# Changing a minibinder against ribosomal protein bL17

The target is the bacterial large ribosomal subunit protein bL17.

Target sequence: MEHHKKFRKFGRTADYRKAFVWNLTRSLLLHGRIKTTATRAKEIRSFAEKMITRAKRDTLANRRLMLEKFDAKTVKKLFSEIAPLYKERPGGYTRILKWGNRKNDAAAVSIIELVK

Starting binder sequence: DEDEMSEEELQEMFQDMYEQFVIAVETGDPDEMAEMILDFLDEDDLEEFMYMMMNEDDGENFAAFMAIYNQ

This is the structural model for those sequences.
């Protein structure tokens, strides 16, 4: 029995990176704002805005697509609460605000939030 | 599968995750954020994440996380 087995949930590869970004996207949708690195904020914006645009069309196919990425609670909020807020807006559902640098590693940090 | 994360990149991700928890303690629901972290990290990464948290200047956030973890 070896401690170095390949049974990690994601491994430390591109999939792990993407899974973390998807978890942050979920947090943005559930809470309306998050604070993360500037680089991640831009990627989260891309994912979140694509998901909101698709969720404006509330169909079984679109709900199934979202369930591949998010849990049922998040999908319900996306279709029932978030997407309707932006029905009349073609895009630009989020904004990114510069925050400064993190104390521990000096990373450039931004806030990303849903636009009201 | 394409590029493996360096240890530096992994530690940066842990710092970002810690920041999310700190915000949740200050403004919202730390239970929900802690649950996300516990579900995301495997045991080895969680141990490393908690070790990083212990070395942060503010022990309040570590204590809050441990209270949830030990529930």
């Amino acid at each position: 029995m070896e401690h170095h087995k390949k049974f990690r949930k994601f491994g430390r590869t591109a999939d792990y990176r993407k899974a973390f970004v998807w978890n942050l996207t979920r947090s943005l949708l559930l809470h309306g704002r998050i604070k993360t690195t500037a680089t991640r904020a831009k990627e989260i914006r891309s994912f979140a805005e694509k998901m909101i645009t698709r969720a404006k069309r509330d169909t079984l196919a679109n709900r199934r697509l979202m369930l591949e990425k998010f849990d049922a609670k998040t999908v319900k909020k996306l279709f029932s609460e978030i997407a309707p807020l932006y029905k009349e807006r073609p895009g630009g559902y989020t904004r990114i605000l510069k925050w400064g640098n993190r104390k521990n590693d000096a990373a450039a940090v931004s806030i990303i939030e849903l636009v009201k | 599968d394409e590029d493996e994360m360096s240890e530096e990149e992994l530690q940066e991700m842990f710092q970002d995750m810690y920041e999310q928890f700190v915000i949740a303690v200050e403004t919202g629901d730390p239970d929900e954020m802690a649950e996300m972290i516990l579900d995301f990290l495997d045991e080895d990464d969680l141990e490393e994440f908690m070790y990083m948290m212990m070395n942060e200047d503010d022990g309040e956030n570590f204590a809050a996380f441990m209270a949830i973890y030990n529930q």

All structures here, and the effect of every change, are inferred from computer predictions rather than measured.

## 1. D3N/F40R

The first candidate carries D3N/F40R, and predicted affinity falls sharply from the starting design. Binder F40, in helix 2, originally rests against target Y16, A19, F20 and N23, while loop residue D3 only grazes the target. The candidate cannot be placed reliably. A charged arginine probably suits that largely nonpolar patch poorly, though the two changes are not tested separately.

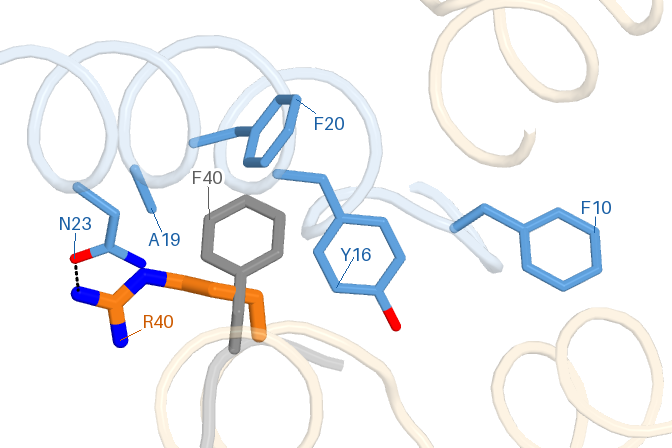
F40R, with the old side chain in gray, the new one in orange, and target Y16, A19, F20 and N23 in blue. Here and below, any dashes link polar atoms that lie close in one sampled model; the text goes by what most predictions agree on, which may be fewer bonds.

## 2. D16E/L41M

With D16E/L41M, predicted affinity falls. Binder D16, in helix 1, touches target F20, hydrogen-bonds to T36 and forms salt bridges with R40 and R102. Binder L41, in a loop, just brushes target Y16. Both changes are chemically mild, and without a dependable model of the complex, neither can be blamed.

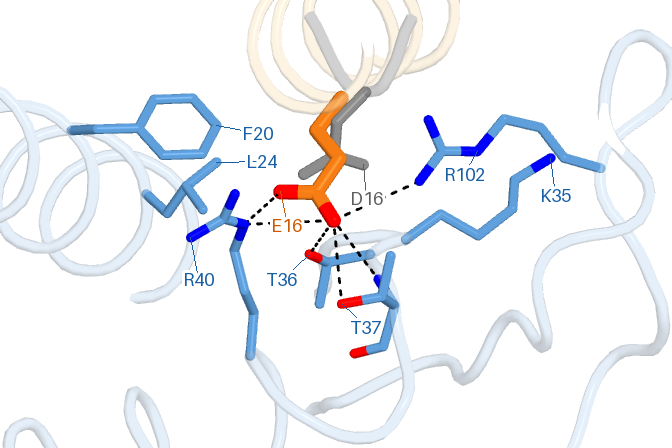
D16E beside target F20, T36, R40 and R102.

## 3. D3L/D16Y

Predicted affinity falls steeply for D3L/D16Y. Binder D3 has little contact to lose, whereas tyrosine at position 16 removes the charge that pairs with target R40 and R102. That loss is a plausible cause, but the changes come together and the new binding arrangement is uncertain.

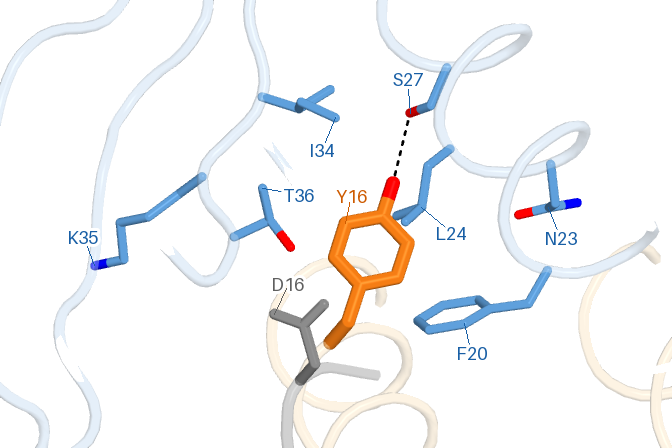
D16Y with target F20, L24, K35 and T36.

## 4. E19W

On its own, E19W makes predicted affinity fall. Binder E19, in helix 1, forms a salt bridge with target K35, which neutral tryptophan cannot keep. The model settles on no clear placement, so it does not show whether the ring finds other contacts.

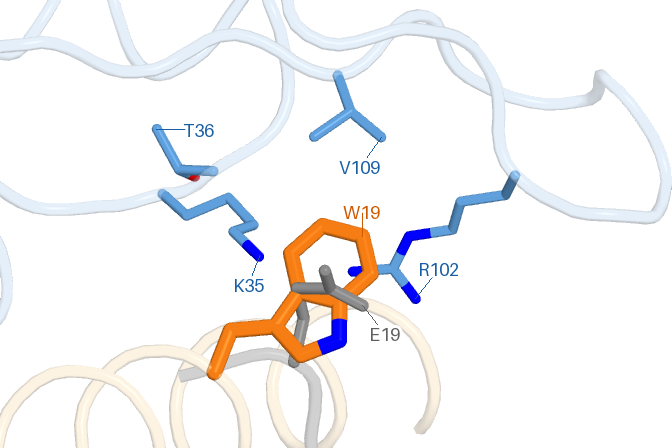
E19W near target K35, T36, R102 and V109.

## 5. Q20L

This candidate has Q20L, and its predicted affinity falls. Binder Q20, in helix 1, lies against target L24 and hydrogen-bonds to the backbone of K35. Leucine's side chain cannot make that bond, which may explain the result, although its actual contacts are unresolved.

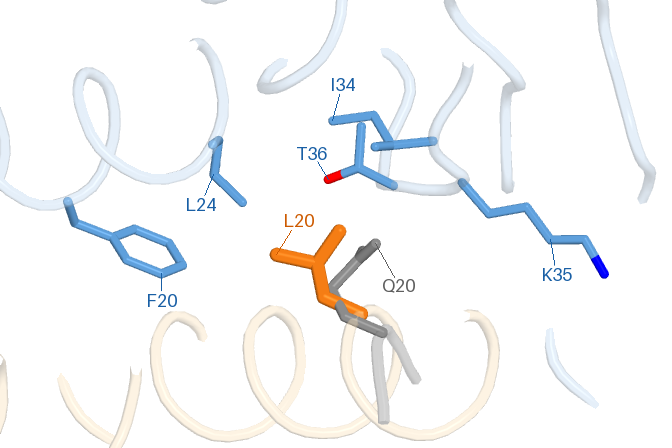
Q20L among target L24, I34 and K35.

## 6. E19W/M33E

When E19W/M33E is applied to the starting design, predicted affinity rises sharply. Binder W19 trades the salt bridge to target K35 for broad contact with K35, T36, R102 and V109; the long stems of lysine and arginine are good surfaces for a flat ring. In helix 2, binder M33 scarcely reaches target S27, but E33 hydrogen-bonds to target S27 and H31. Elsewhere, binder Q15 lets go of target N104.

Since E19W alone lowers predicted affinity, M33E makes the difference when W19 is present, perhaps by anchoring the binder so that the ring can settle. M33E is not tested alone. Both changes carry forward in the best design so far.

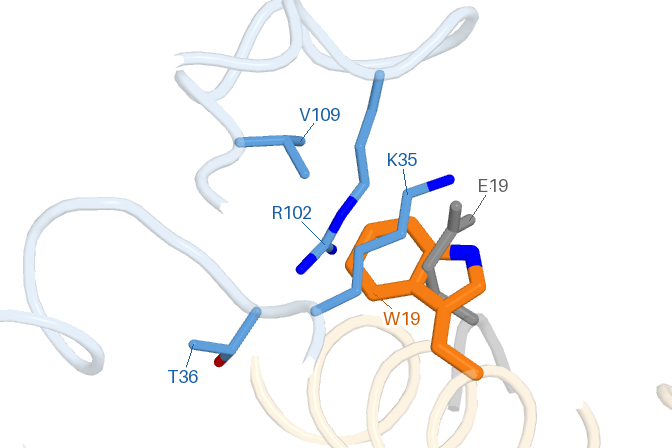
E19W, here accompanied by M33E, shown against target K35, T36, R102 and V109.

## 7. E9Q/L10Q

E9Q/L10Q brings a large fall in predicted affinity from the best design so far. In helix 1, binder E9 pairs with target R17, while Q9 finds no lasting partner. Binder L10 leans on target R12, while Q10 meets target F10 instead. Binder E4, M5 and D45 also lose bonds to target R12, suggesting that the pair loosens the hold on this basic region.

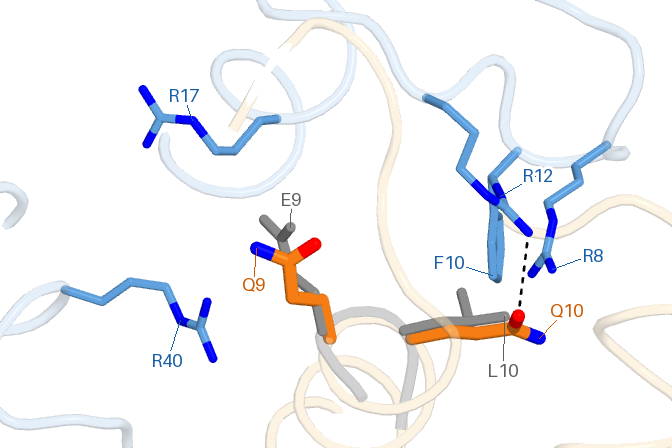
E9Q/L10Q with target F10, R12 and R17.

## 8. M36Q

After M36Q, predicted affinity falls a long way. Binder M36, in helix 2, spans target N23, R26 and S27, but Q36 keeps only R26. Although these neighbors are polar, flexible, nonpolar methionine seems to cover their carbon atoms better than an amide does.

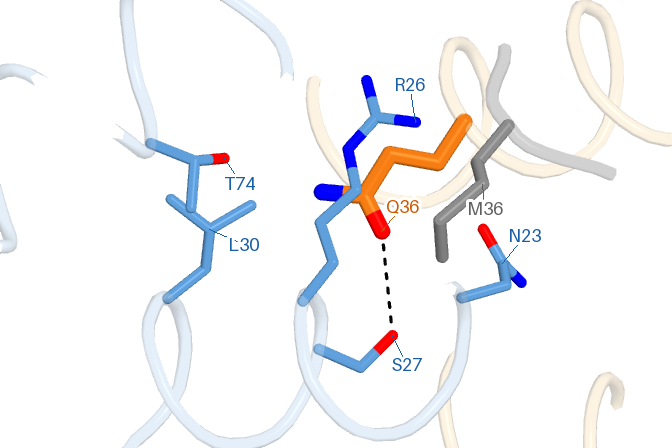
M36Q next to target N23, R26 and S27.

## 9. L10E/D16F

Predicted affinity falls heavily with L10E/D16F. Binder E10 adds a salt bridge to target R12, and F16 touches target F20, L24, T36, T37 and R40. However, position 16 gives up its hydrogen bond and both salt bridges. Wider contact may not repay those polar bonds, though L10E could also contribute.

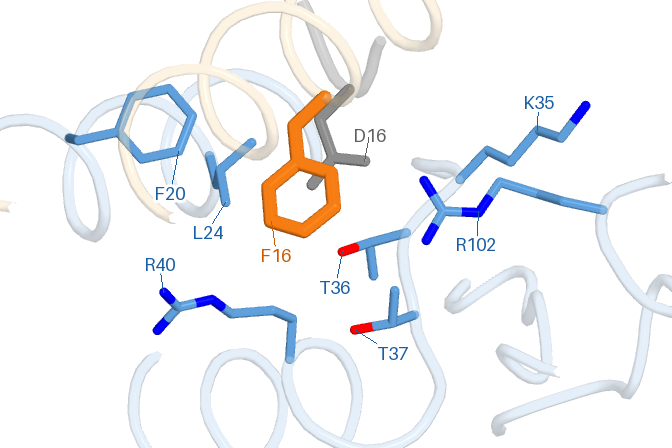
D16F amid target F20, L24, T36, T37 and R40.

## 10. D16P/E33Q

For D16P/E33Q, the fall in predicted affinity is large, and no trustworthy complex emerges. Proline removes the acid facing target R40 and R102 and tends to disrupt helices. Glutamine at binder position 33 might weaken the hydrogen bonds to target S27 and H31. Either change could be responsible.

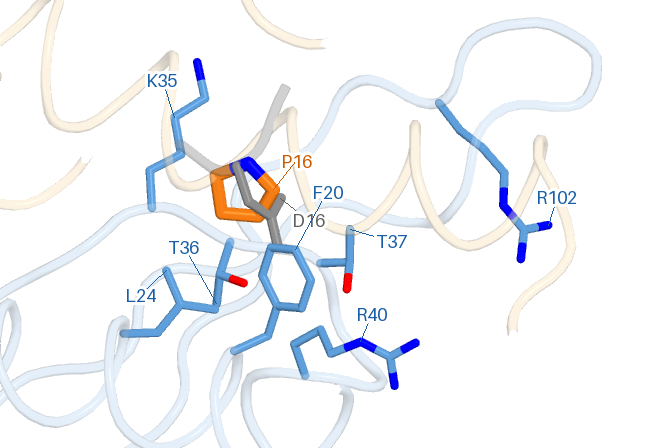
D16P opposite target F20, T36, R40 and R102.

## 11. F40V

F40V alone causes predicted affinity to fall sharply. Binder F40 covers target Y16, A19 and F20, whereas the smaller valine no longer reaches Y16. Being nonpolar is apparently not enough here; the patch seems to favor the breadth of a phenyl ring.

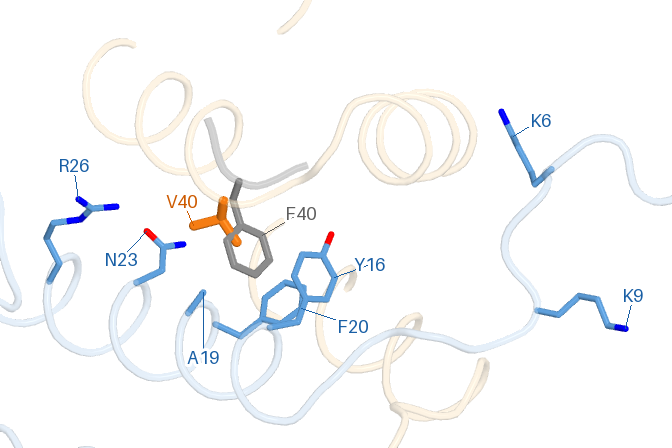
F40V facing target Y16, A19 and F20.

## 12. L38Y/F40H

With L38Y/F40H in helix 2, predicted affinity falls far. Binder position 38 makes no consistent target contact as either residue. H40 retains target Y16 and A19 but loses F20. A smaller, more polar ring probably fits less well, although L38Y could separately disturb the binder's fold.

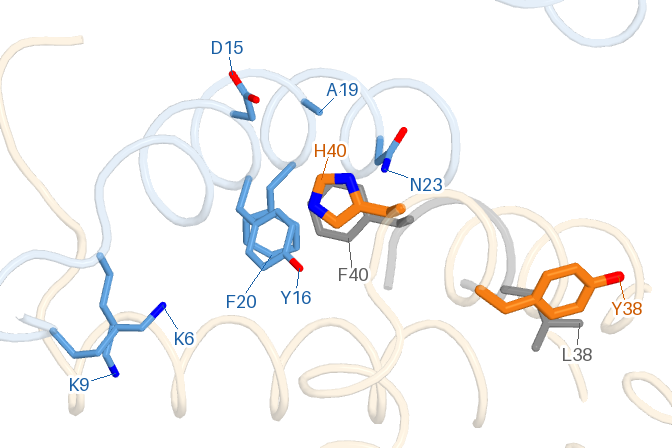
L38Y/F40H with target Y16, A19 and F20.

## 13. M17L

The change M17L produces a steep fall in predicted affinity. At this helix 1 position, both side chains touch target F20. Farther away, binder D3 and E4 lose hydrogen bonds to target R17 and R12. Branched leucine may seat the helix differently, but the local contacts do not explain the result.

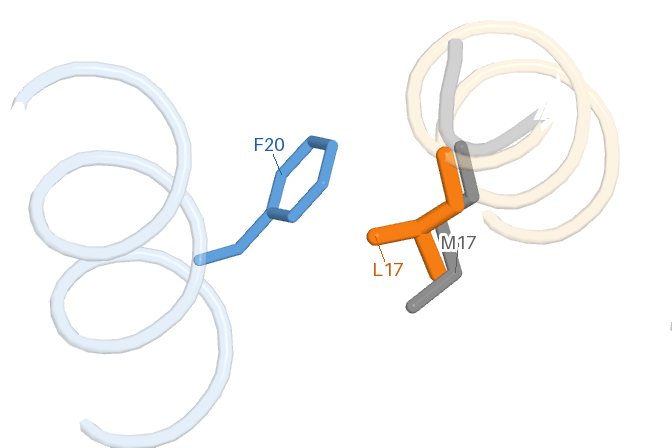
M17L alongside target F20.

## 14. Q20F

Predicted affinity falls greatly with Q20F. Binder Q20 fits against target L24 and I34 while bonding to the K35 backbone. The candidate's placement is unclear, but phenylalanine, like leucine earlier, lacks the amide for that bond, and it adds bulk.

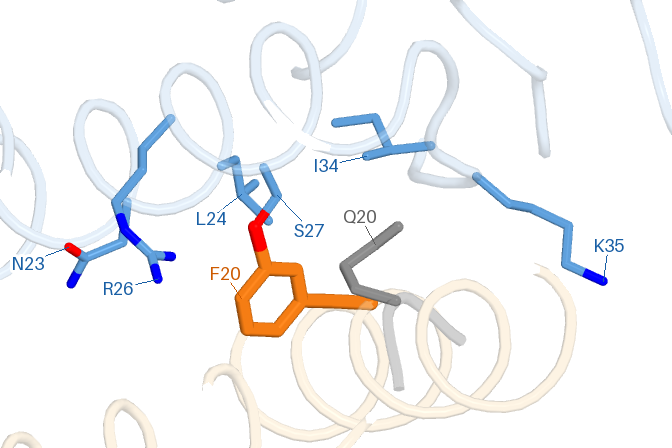
Q20F near target L24, I34 and K35.

## 15. A24Q

Introducing A24Q makes predicted affinity fall sharply. Both residues touch target H31 from helix 1, but neighboring binder I23 loses contact with target R33. There may be little room here for a side chain longer than alanine.

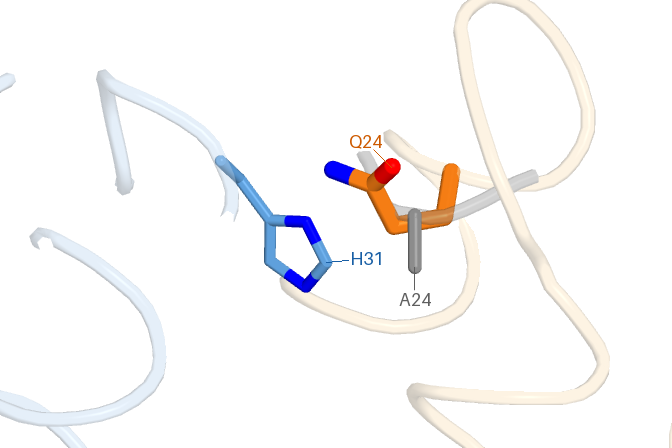
A24Q beside target H31.

## 16. I23L/A24F

A large fall in predicted affinity follows I23L/A24F. Binder F24 reaches target S27 as well as H31. L23 keeps target I34 but loses R33, and binder E26 loses its salt bridge to that arginine. Crowding at position 24 would fit, though I23L may share the blame.

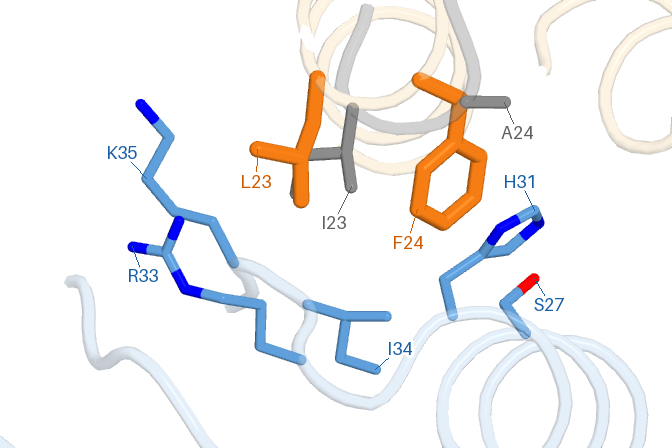
I23L/A24F with target S27, H31, R33 and I34.

## 17. D16E

With D16E alone, predicted affinity rises. Binder E16 keeps the contact with target F20, the hydrogen bond to T36 and the salt bridge to R40, but drops the bridge to R102. The longer acid may reach its partners more comfortably; the contacts alone do not explain the gain.

Candidate 2 paired this change with L41M and lacked E19W/M33E, so either difference could account for its opposite outcome. D16E joins E19W/M33E in the best design so far.

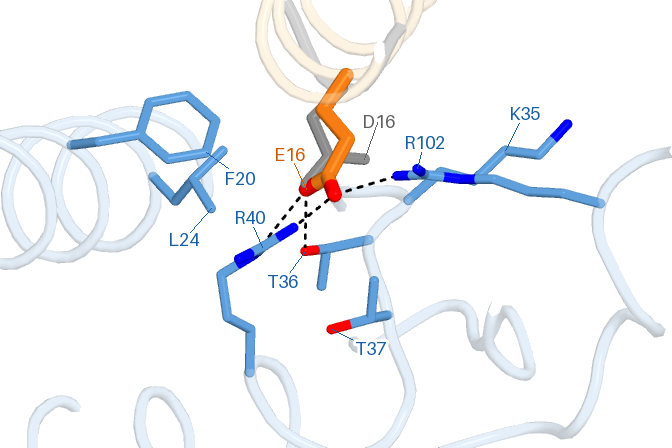
D16E among target F20, T36, R40 and R102.

## 18. A24L

Adding A24L, this candidate falls far in predicted affinity. Leucine still touches target H31, but the binder shifts: its I23 leaves target R33 and I34 for K35, and its E26 loses target R33. Extra bulk at position 24 again appears to displace this end of helix 1.

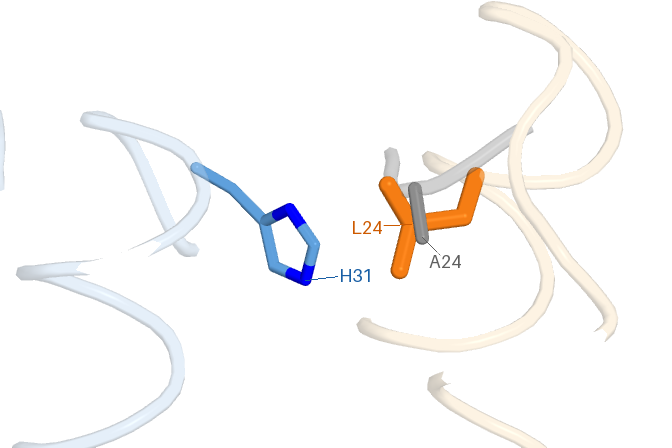
A24L against target H31.

## 19. E4Q/E26R

Predicted affinity falls steeply with E4Q/E26R. Binder position 4, in a loop, only skims the target before and after. In helix 1, E26 pairs with target R33, whereas R26 has no stable partner. The binder shifts, and its E9 loses the salt bridge to target R17. Charge reversal beside R33 is a likely cause, though it is not isolated.

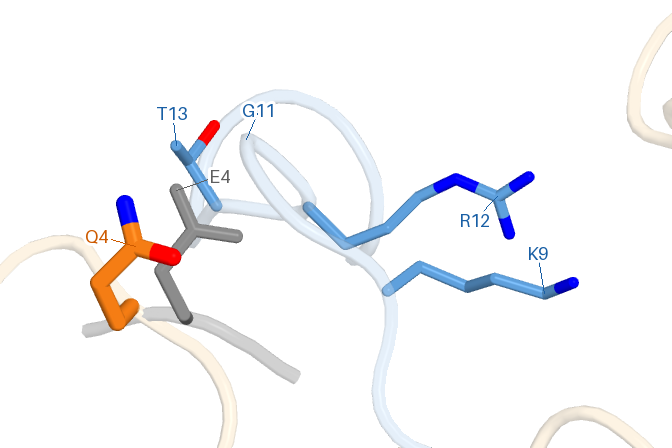
E4Q near target K9, G11, R12 and T13, with the old binder laid onto the new pose.

## What bL17 wants from a binder

The best design overall is candidate 17, carrying D16E/E19W/M33E, with predicted affinity far above that of the start.

Final binder sequence: DEDEMSEEELQEMFQEMYWQFVIAVETGDPDEEAEMILDFLDEDDLEEFMYMMMNEDDGENFAAFMAIYNQ

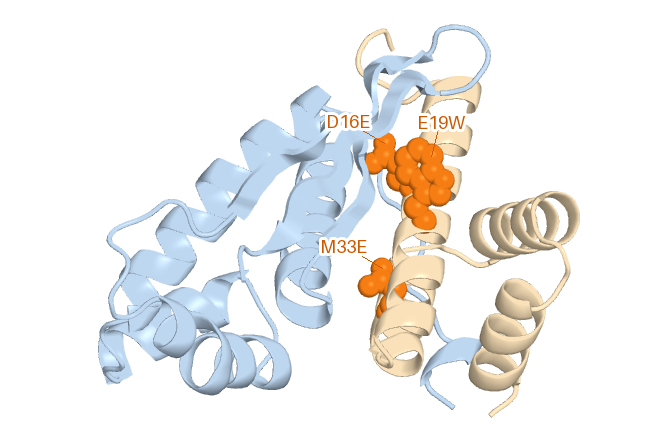
The final complex, with the target pale blue, the binder pale orange, and the side chains of D16E/E19W/M33E as orange spheres.

The predictions favor acids placed against this basic target: binder E9 at target R17, E16 at target R40 and T36, and E26 at target R33. They also favor hydrogen bonds from binder Q20 to the target K35 backbone and from binder E33 to target S27 and H31. Binder W19 supplies a broad ring over target K35, T36, R102 and V109, but is favored only in designs that also have E33.

Nonpolar contacts carry much of the remaining modelled interface. Binder M13, M17 and F40 gather around target F20, with M13 and F40 also covering Y16, while binder M36 lies along target R26. Shape seems to matter, since even M17L and F40V are costly.

The predictions argue against enlarging binder A24, making Q20 hydrophobic or replacing M36 with glutamine. Less certainly, because these changes came in pairs, they also disfavor a polar residue at binder position 40 and removing the acids at positions 9, 16 and 26.